# Fitting a nanobody to a strand and helix of a GTP pyrophosphokinase

The surface this nanobody covers on its target, a GTP pyrophosphokinase from Clostridia, runs from a helix through an acidic loop into a beta strand. It offers charged side chains, exposed backbone and a short hydrophobic stretch. All structures and outcomes here are computed predictions, and none has been measured in an experiment.

Target sequence: MELRIRQAKDYMEMAQLYKSAIREITTKLEVLDSEFSVRYDHNPIHHIDNRLKSIASIVEKLRRKGAAVSIENAKAYLTDIAGVRVVCNYIDDIYRIADMLCAQDDIVVLRRTDYIENPKENGYRSLHLVLSVPVFLSSGSVPVPVEVQIRTIAMDFWASLEHQIRYKPDEAIHNDDALRRELKQCAEESALLDRRMQEIYRRLKEGQKEG

Starting nanobody: EVQLVESGGGVVQPGGSLRLSCAASGFTYSSKQDYWYRQAAGIERELIASINRRGNAWYVKSVKGRFTISRDNSENTMYLQMNSLRAEDTGLYYCAKMALASPLEPPLSRRYKEYWGQGTLVTVSS

A model of the two together, with the target as the first chain:
Amino acid sequence: MELRIRQAKDYMEMAQLYKSAIREITTKLEVLDSEFSVRYDHNPIHHIDNRLKSIASIVEKLRRKGAAVSIENAKAYLTDIAGVRVVCNYIDDIYRIADMLCAQDDIVVLRRTDYIENPKENGYRSLHLVLSVPVFLSSGSVPVPVEVQIRTIAMDFWASLEHQIRYKPDEAIHNDDALRRELKQCAEESALLDRRMQEIYRRLKEGQKEG
Amino acid sequence: EVQLVESGGGVVQPGGSLRLSCAASGFTYSSKQDYWYRQAAGIERELIASINRRGNAWYVKSVKGRFTISRDNSENTMYLQMNSLRAEDTGLYYCAKMALASPLEPPLSRRYKEYWGQGTLVTVSS
């Protein structure tokens, strides 16, 4: 009884801490989006989503890493317990948001992986950041890792649907090379459209400056 | 050309201390983020410490309280002070920097790159 209550309390404390880190990052993003819209008459962010990794997923990931299952080890070894997804309007917006976020004085960048420049084999594109975010508690600040994925609308469209298709019960796509190739081609076509929409927007802004 | 050179590695007994240095040349702007990684034999390279340009630092649990990362922004040099060394700290230590490749590149672009040193060996044994 007492041990189970203590474990539940420890989890609740971790969850609250990591939700606070998500709030800190989300607030920074909203302020940066607002500043950019005032300065340049353009909102780089379309919307923001967030999540906490489930207990089942935490347990599974700790076991894959060969770590004993505990709250202490979850905090020590996992960087994706707190997740934030930023969906931007254009490709350039991704890099603008990432740069402004990483330039925040209290943010420490732990990892940056650019799957837009170097897409995954299946065509997945996104910019991934792992940030150490200070949560300012009454007892002092506590650094919390947050995984931030920054994408365009088109990248998020593809990733979300590919995820649904891949994880359907009894789904055979894992064994169908033709369907996997078609999904990758959809990713390539989406990337082409993203680049074309970015170029159209650049030309419009250049015309406004000249005219 | 851009170059990172680590120094300060060597052989030390358990409980001892070492100070690693990472001298950078060819950078026009100070880096946004500085890193120390280590790699033990047969293990993937592990991020052990990171510091931003304001001096805020992060440490992996296994070194927190024993290692201190610092940077000298005027010299674009970073350091890793390693105290209370243990046998499991043995490995090849790499510095890395996330920085702009060129002063002529736009600051709001995809021009941030990770630059790596060659590594310096630290051996902790009696």

Residues are numbered sequentially along each chain, not by an antibody scheme. Target residues are labelled as such, and all others belong to the nanobody, whose binding loops are CDR1, CDR2 and CDR3. Each variant is made from the reference, the best design so far, and compared with it. The starting nanobody is the first reference, and mutations carry forward only when a variant ranks higher.

## The strand and its flanks

Q: Tyr35, in CDR1, hydrogen bonds to the backbone of target Val109. What happens with methionine in place of Tyr35?

A: The variant ranks lower. Methionine lacks the hydroxyl and makes no lasting contact. Ser50 and Asn52 also lose their backbone bonds to target Val109 and Ile107, respectively. Lys32 gains contacts with target Cys102 and Ile107, but these apparently do not compensate.

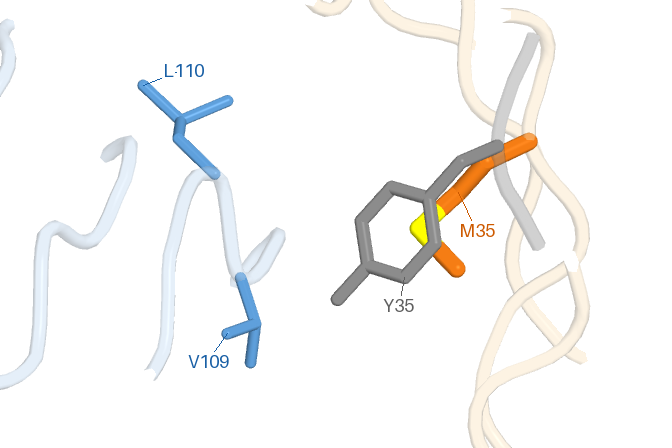
Methionine (orange) in place of Tyr35 (gray) is shown with target Val109 and Leu110 (blue). The close-ups each come from a single predicted structure, whose polar contacts are dashed; the text follows the consensus of the predictions, so the two can differ.

Q: In CDR2, Asn56 bonds to the backbone of target Asp105, and Trp58 rests against target Leu110 and Ser132. In CDR3, Arg110 lies against target Tyr95 and forms a salt bridge with target Glu117. What about isoleucine in place of Asn56, histidine in place of Trp58 and leucine in place of Arg110?

A: This combination ranks far lower, and the nanobody cannot be placed reliably on the target. The smaller ring or the lost charge could matter, but the three effects cannot be separated.

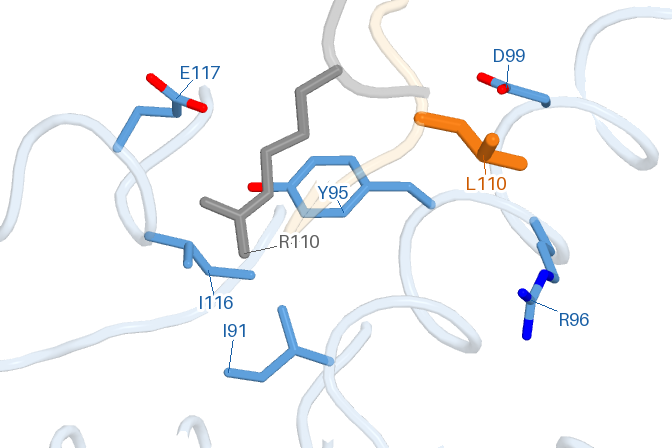
Leucine in place of Arg110 is shown with target Tyr95, Asp99 and Glu117.

Q: CDR2 bonds to the target backbone through Ser50, at target Val109, and Asn52, at target Asp105 and Ile107. Tyr112 in CDR3 leans on target Asp99. How do arginine in place of Ser50, threonine in place of Asn52 and tryptophan in place of Tyr112 fare?

A: They rank much lower, with no dependable pose. Backbone hydrogen bonds need close, precise placement, which a long arginine or branched threonine may upset, though no single mutation can be blamed.

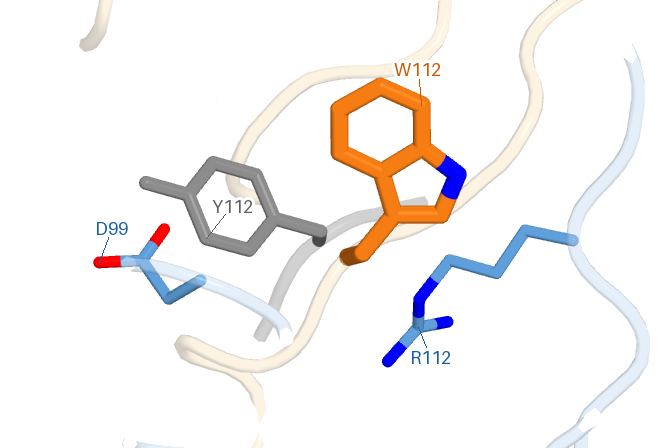
Tryptophan in place of Tyr112, laid onto the reference pose, appears with target Asp99 and Arg112.

## The acidic loop and CDR2

Q: Arg54 in CDR2 lies against target Asp105 and forms a salt bridge with it. What does glycine in place of Arg54 do?

A: It ranks lower. Glycine keeps no steady contact with the target, and the missing charge pair is the likely cost.

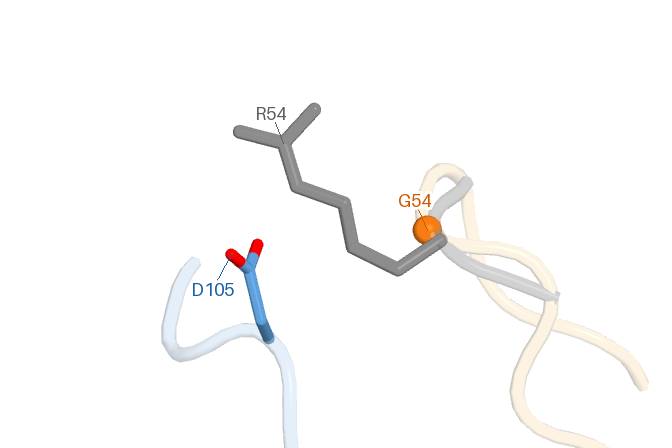
Glycine in place of Arg54 is shown with target Asp105.

Q: Ser50 bonds to target Val109, Arg54 pairs with target Asp105, and Tyr112 touches target Asp99. What follows from arginine in place of Ser50, isoleucine in place of Arg54 and arginine in place of Tyr112?

A: The variant ranks far lower, and its position on the target is uncertain. Arginine near target Asp99 looks attractive on charge alone, but crowding at position 50 or the lost salt bridge may outweigh any benefit.

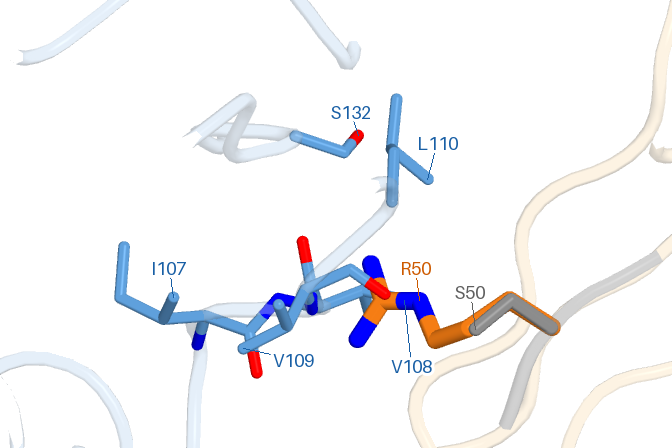
Arginine in place of Ser50, laid onto the reference pose, appears with target Val108, Val109 and Leu110.

Q: Asn52 bonds to the target loop's backbone, neighboring Arg53 grazes target Ala103, and Arg110 meets target Tyr95 and Glu117. What about tyrosine in place of all three?

A: The result ranks much lower, without a trustworthy pose. Two positive charges disappear from a binder facing an acidic surface, and three rings need room. Either change could be responsible.

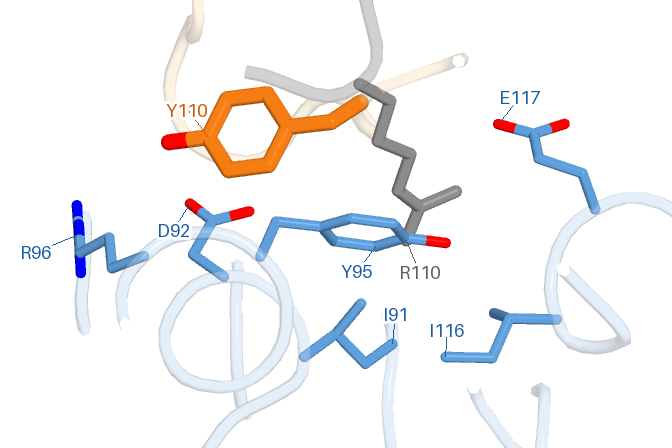
Tyrosine in place of Arg110, laid onto the reference pose, appears with target Asp92, Tyr95 and Glu117.

Q: Ala57 in CDR2 only brushes target Val108. How does methionine in place of Ala57 compare?

A: It ranks far lower, and no clear binding arrangement emerges. The faint original contact does not explain so large a drop. Perhaps CDR2 needs a small residue here to keep its shape.

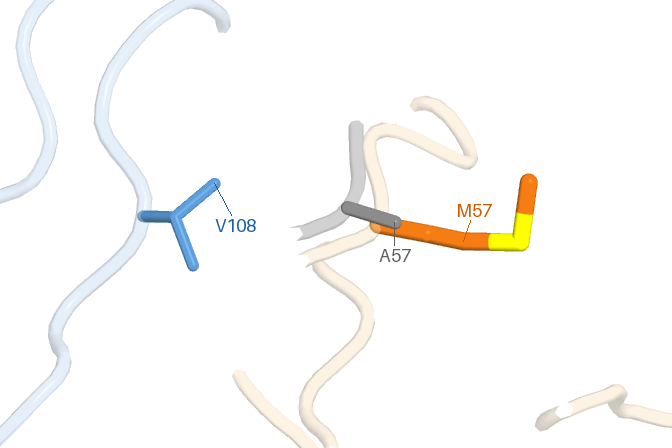
Methionine in place of Ala57 is shown with target Val108.

## Where the loop meets the strand

Q: Gln33 in CDR1 sits against target Val108 and Val109 and hydrogen bonds to the latter's backbone. What happens with proline in place of Gln33?

A: The variant ranks far lower and has no reliable placement. Proline removes the side-chain amide and constrains the backbone, either of which could disturb the fit to the strand.

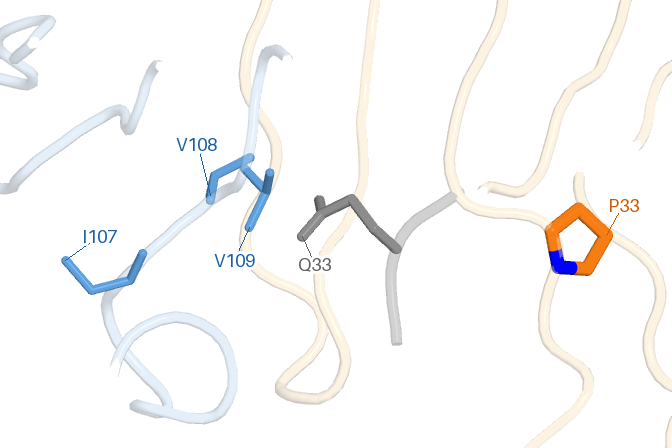
Proline in place of Gln33, laid onto the reference pose, appears with target Ile107, Val108 and Val109.

Q: The two target valines that Gln33 touches are hydrophobic. How does phenylalanine in place of Gln33 fare?

A: This too ranks much lower, leaving the pose in doubt. The ring cannot supply the amide's hydrogen bond and may be too bulky. Hydrophobic neighbors can be a poor guide when a residue also engages their backbone.

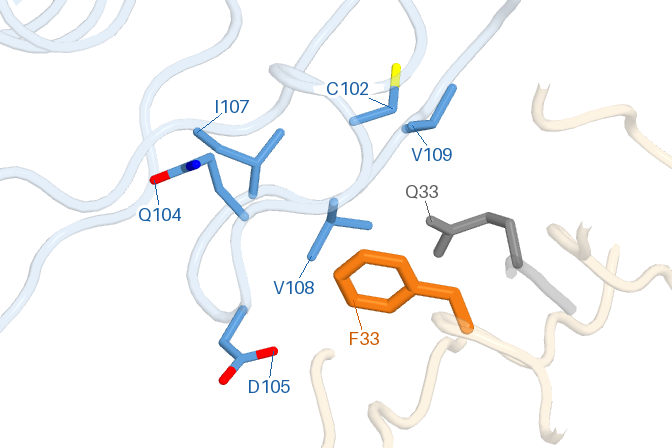
Phenylalanine in place of Gln33 is shown with target Cys102, Val108 and Val109.

Q: Arg54 pairs with target Asp105. What about a neutral hydrogen bond donor, asparagine, in place of Arg54?

A: It ranks far lower, with no convincing pose. Like glycine, asparagine lacks arginine's charge and reach, which probably hurts both variants. The contacts do not explain why asparagine costs more.

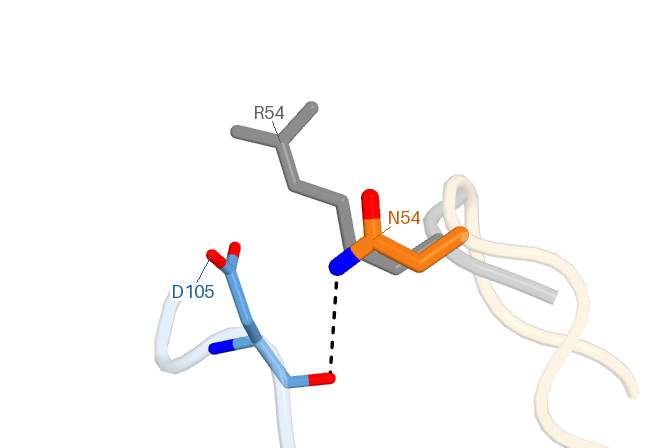
Asparagine in place of Arg54 is shown with target Asp105.

Q: Asn52 bonds to the target loop, Trp58 covers target Leu110 and Ser132, and Leu108 in CDR3 touches target Asp99. What comes of leucine in place of Asn52, serine in place of Trp58 and lysine in place of Leu108?

A: Together they rank much lower, and the modelled complex is unreliable. Losing both a hydrogen bonding amide and a broad aromatic surface is a plausible cause, although the lysine may contribute.

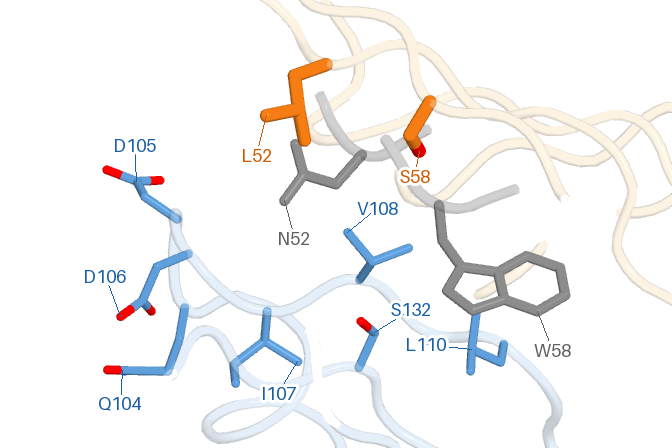
Leucine in place of Asn52 and serine in place of Trp58 appear with target Asp105, Ile107, Leu110 and Ser132.

Q: Asn52 bridges the backbone of target Asp105 and Ile107. What does serine in place of Asn52 do by itself?

A: The variant ranks far lower, with its placement unresolved. Serine is polar, but its short side chain probably cannot span the two sites that the amide reaches.

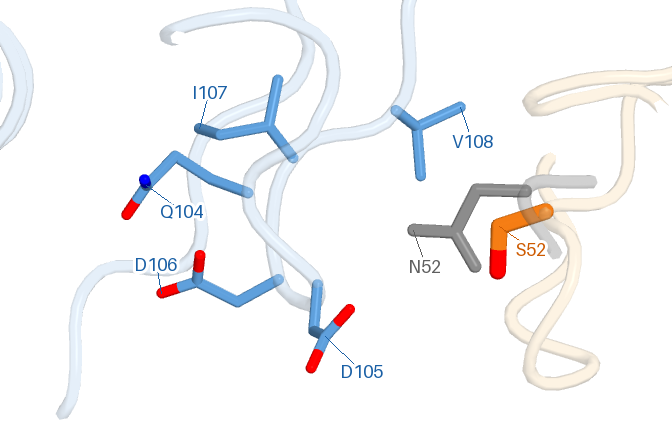
Serine in place of Asn52 is shown with target Gln104 through Val108.

## Charged groups around the strand and loop

Q: Glu114 in CDR3 has no persistent contact with the target. What happens with glutamine in place of Glu114?

A: It ranks lower. Glutamine makes no steady contact either, so direct interactions offer no explanation. A longer-range attraction between the negative charge and target Arg112 is one possibility.

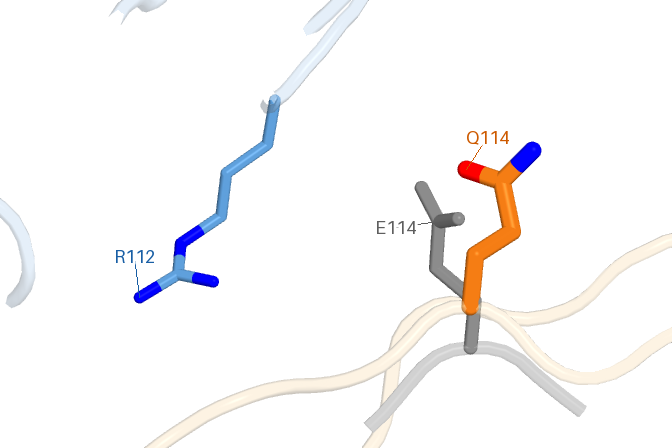
Glutamine in place of Glu114 is shown with target Arg112.

Q: What about glutamate in place of Asn52, the residue bonding to target Asp105 and Ile107?

A: This variant ranks much lower and yields no dependable pose. Glutamate is longer, cannot donate a side-chain hydrogen bond, and brings negative charge to an acidic loop. As with serine, losing the amide's particular geometry may be the main problem.

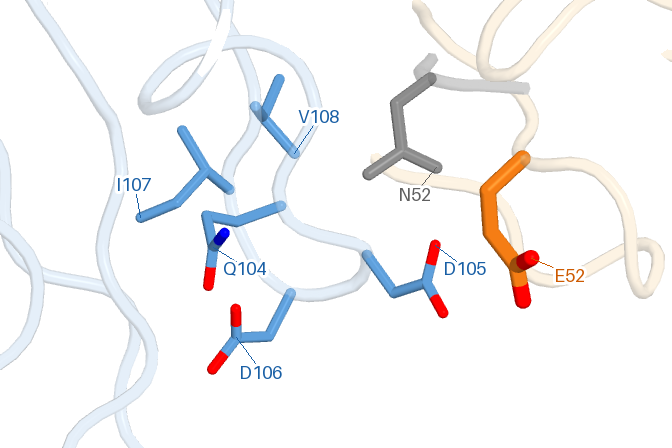
Glutamate in place of Asn52 is shown with target Gln104 through Val108.

Q: Asn56 hydrogen bonds to the backbone of target Asp105. How does leucine in place of Asn56 compare?

A: It ranks higher and becomes the reference. Leu56 gives up the hydrogen bond and settles against target Asp106 and Val108. Covering the valine is probably worth more than a polar bond that water could replace. The earlier isoleucine here came with two other mutations, so it never showed that this position rejects hydrophobic residues.

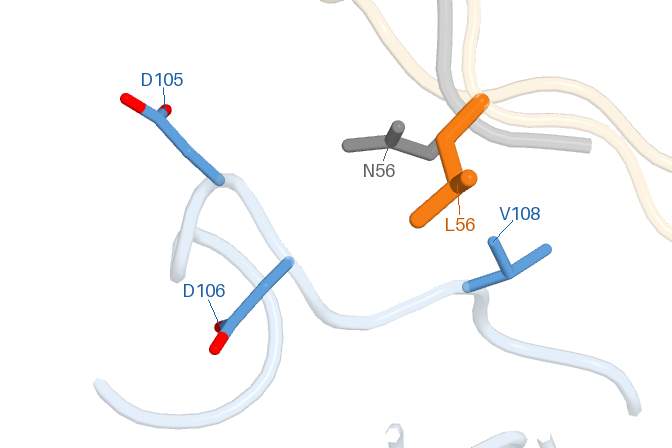
Leucine in place of Asn56 is shown with target Asp105, Asp106 and Val108.

## Across the loop, strand and helix

Q: With Leu56 carried forward, Asn52 and Arg54 still engage the target loop, while Leu108 only skims target Asp92. What about phenylalanine in place of Asn52, glycine in place of Arg54 and histidine in place of Leu108?

A: The combination ranks far lower than the new reference and cannot be positioned with confidence. It removes both the amide and the charge that meet the loop, a likely cause given the single mutations at those positions.

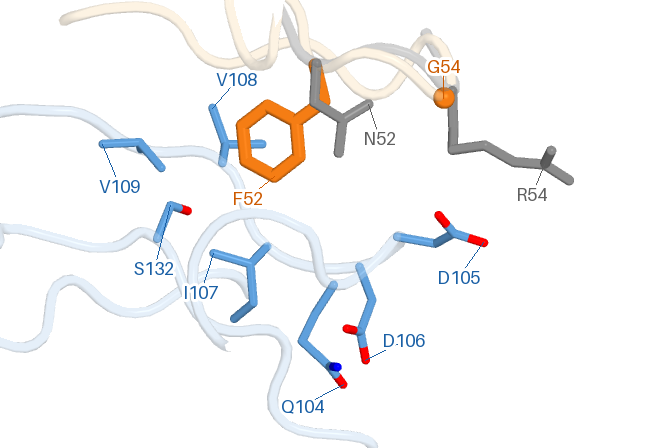
Phenylalanine in place of Asn52 and glycine in place of Arg54, laid onto the reference pose, appear with target Asp105, Ile107 and Val108.

Q: Gln33 still touches target Val108 and Val109 and bonds to the latter's backbone. What does asparagine in place of Gln33 do?

A: The variant ranks higher, so Asn33 joins Leu56 in the reference. It keeps both the hydrogen bond and the packing at target Val109, while the contact with target Val108 drops away. Unlike proline and phenylalanine, it preserves the amide, and its shorter chain may hold that group in place more easily.

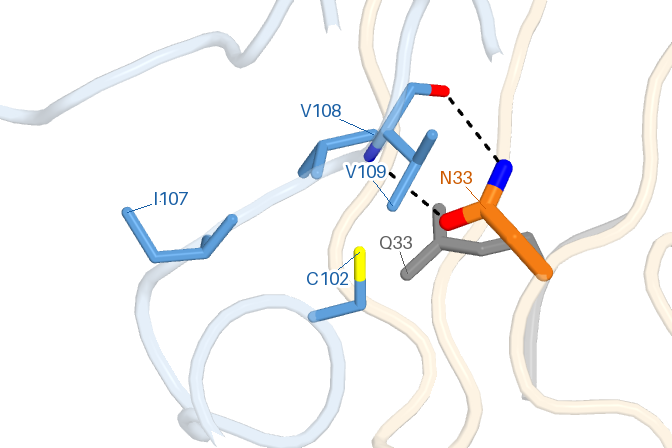
Asparagine in place of Gln33 is shown with target Cys102, Ile107, Val108 and Val109.

Q: In this reference's CDR3, Leu104 has no steady contact, Arg110 only grazes target Tyr95 and Asp99, and Glu114 brushes target Arg112. How do proline in place of Leu104, tyrosine in place of Arg110 and aspartate in place of Glu114 fare?

A: They rank higher, and all three are kept. Pro104 has no steady contact, Tyr110 lightly touches target Tyr95, and Asp114 lightly touches target Arg112. These contacts do not explain the gain. CDR3 may adopt a more suitable shape, but no one mutation can take the credit.

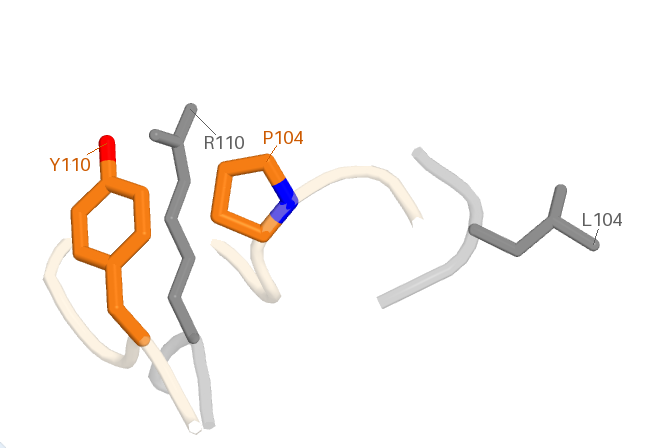
Tyrosine in place of Arg110 and proline in place of Leu104 are shown, with no target residue close enough to draw.

## The whole interface

The best design overall carries Asn33, Leu56, Pro104, Tyr110 and Asp114. It ranks far higher than the starting nanobody, and its interface is predicted with confidence.

Final nanobody: EVQLVESGGGVVQPGGSLRLSCAASGFTYSSKNDYWYRQAAGIERELIASINRRGLAWYVKSVKGRFTISRDNSENTMYLQMNSLRAEDTGLYYCAKMALASPPEPPLSYRYKDYWGQGTLVTVSS

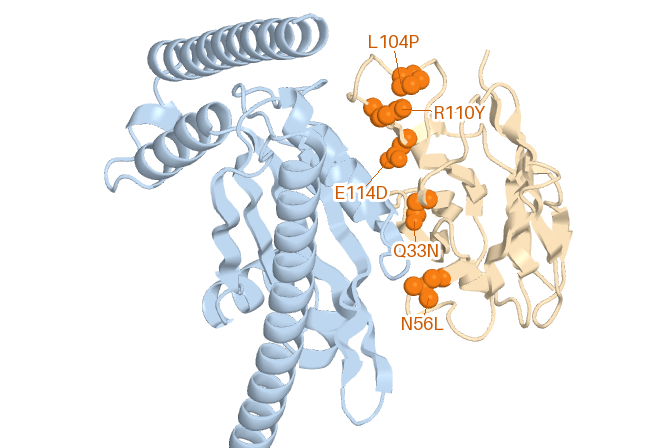
The whole complex shows the target in pale blue and the nanobody in pale orange, with mutated side chains as orange spheres.

The predictions favor precisely sized polar side chains facing the target backbone: Asn33 and Ser50 at target Val109, and Asn52 at target Asp105 and Ile107. Arg54 adds a long, positive partner for target Asp105. Hydrophobic side chains surround these bonds, with Leu56 on target Val108, Tyr35 and Met98 on target Val109, and framework Leu47 and CDR2's Trp58 on target Leu110.

Farther out, the final model matches charges. Lys32 pairs with target Asp99, Arg111 with target Asp92, and Lys113 with target Glu117, while Tyr112 also rests on target Asp99. No variant tests these four individually.

The predictions disfavor replacing Asn52 or Arg54, losing the amide at position 33, putting methionine at 35 or 57, and neutralizing position 114. They favor keeping the central backbone bonds and the loop's salt bridge, then adding hydrophobic contact beside them.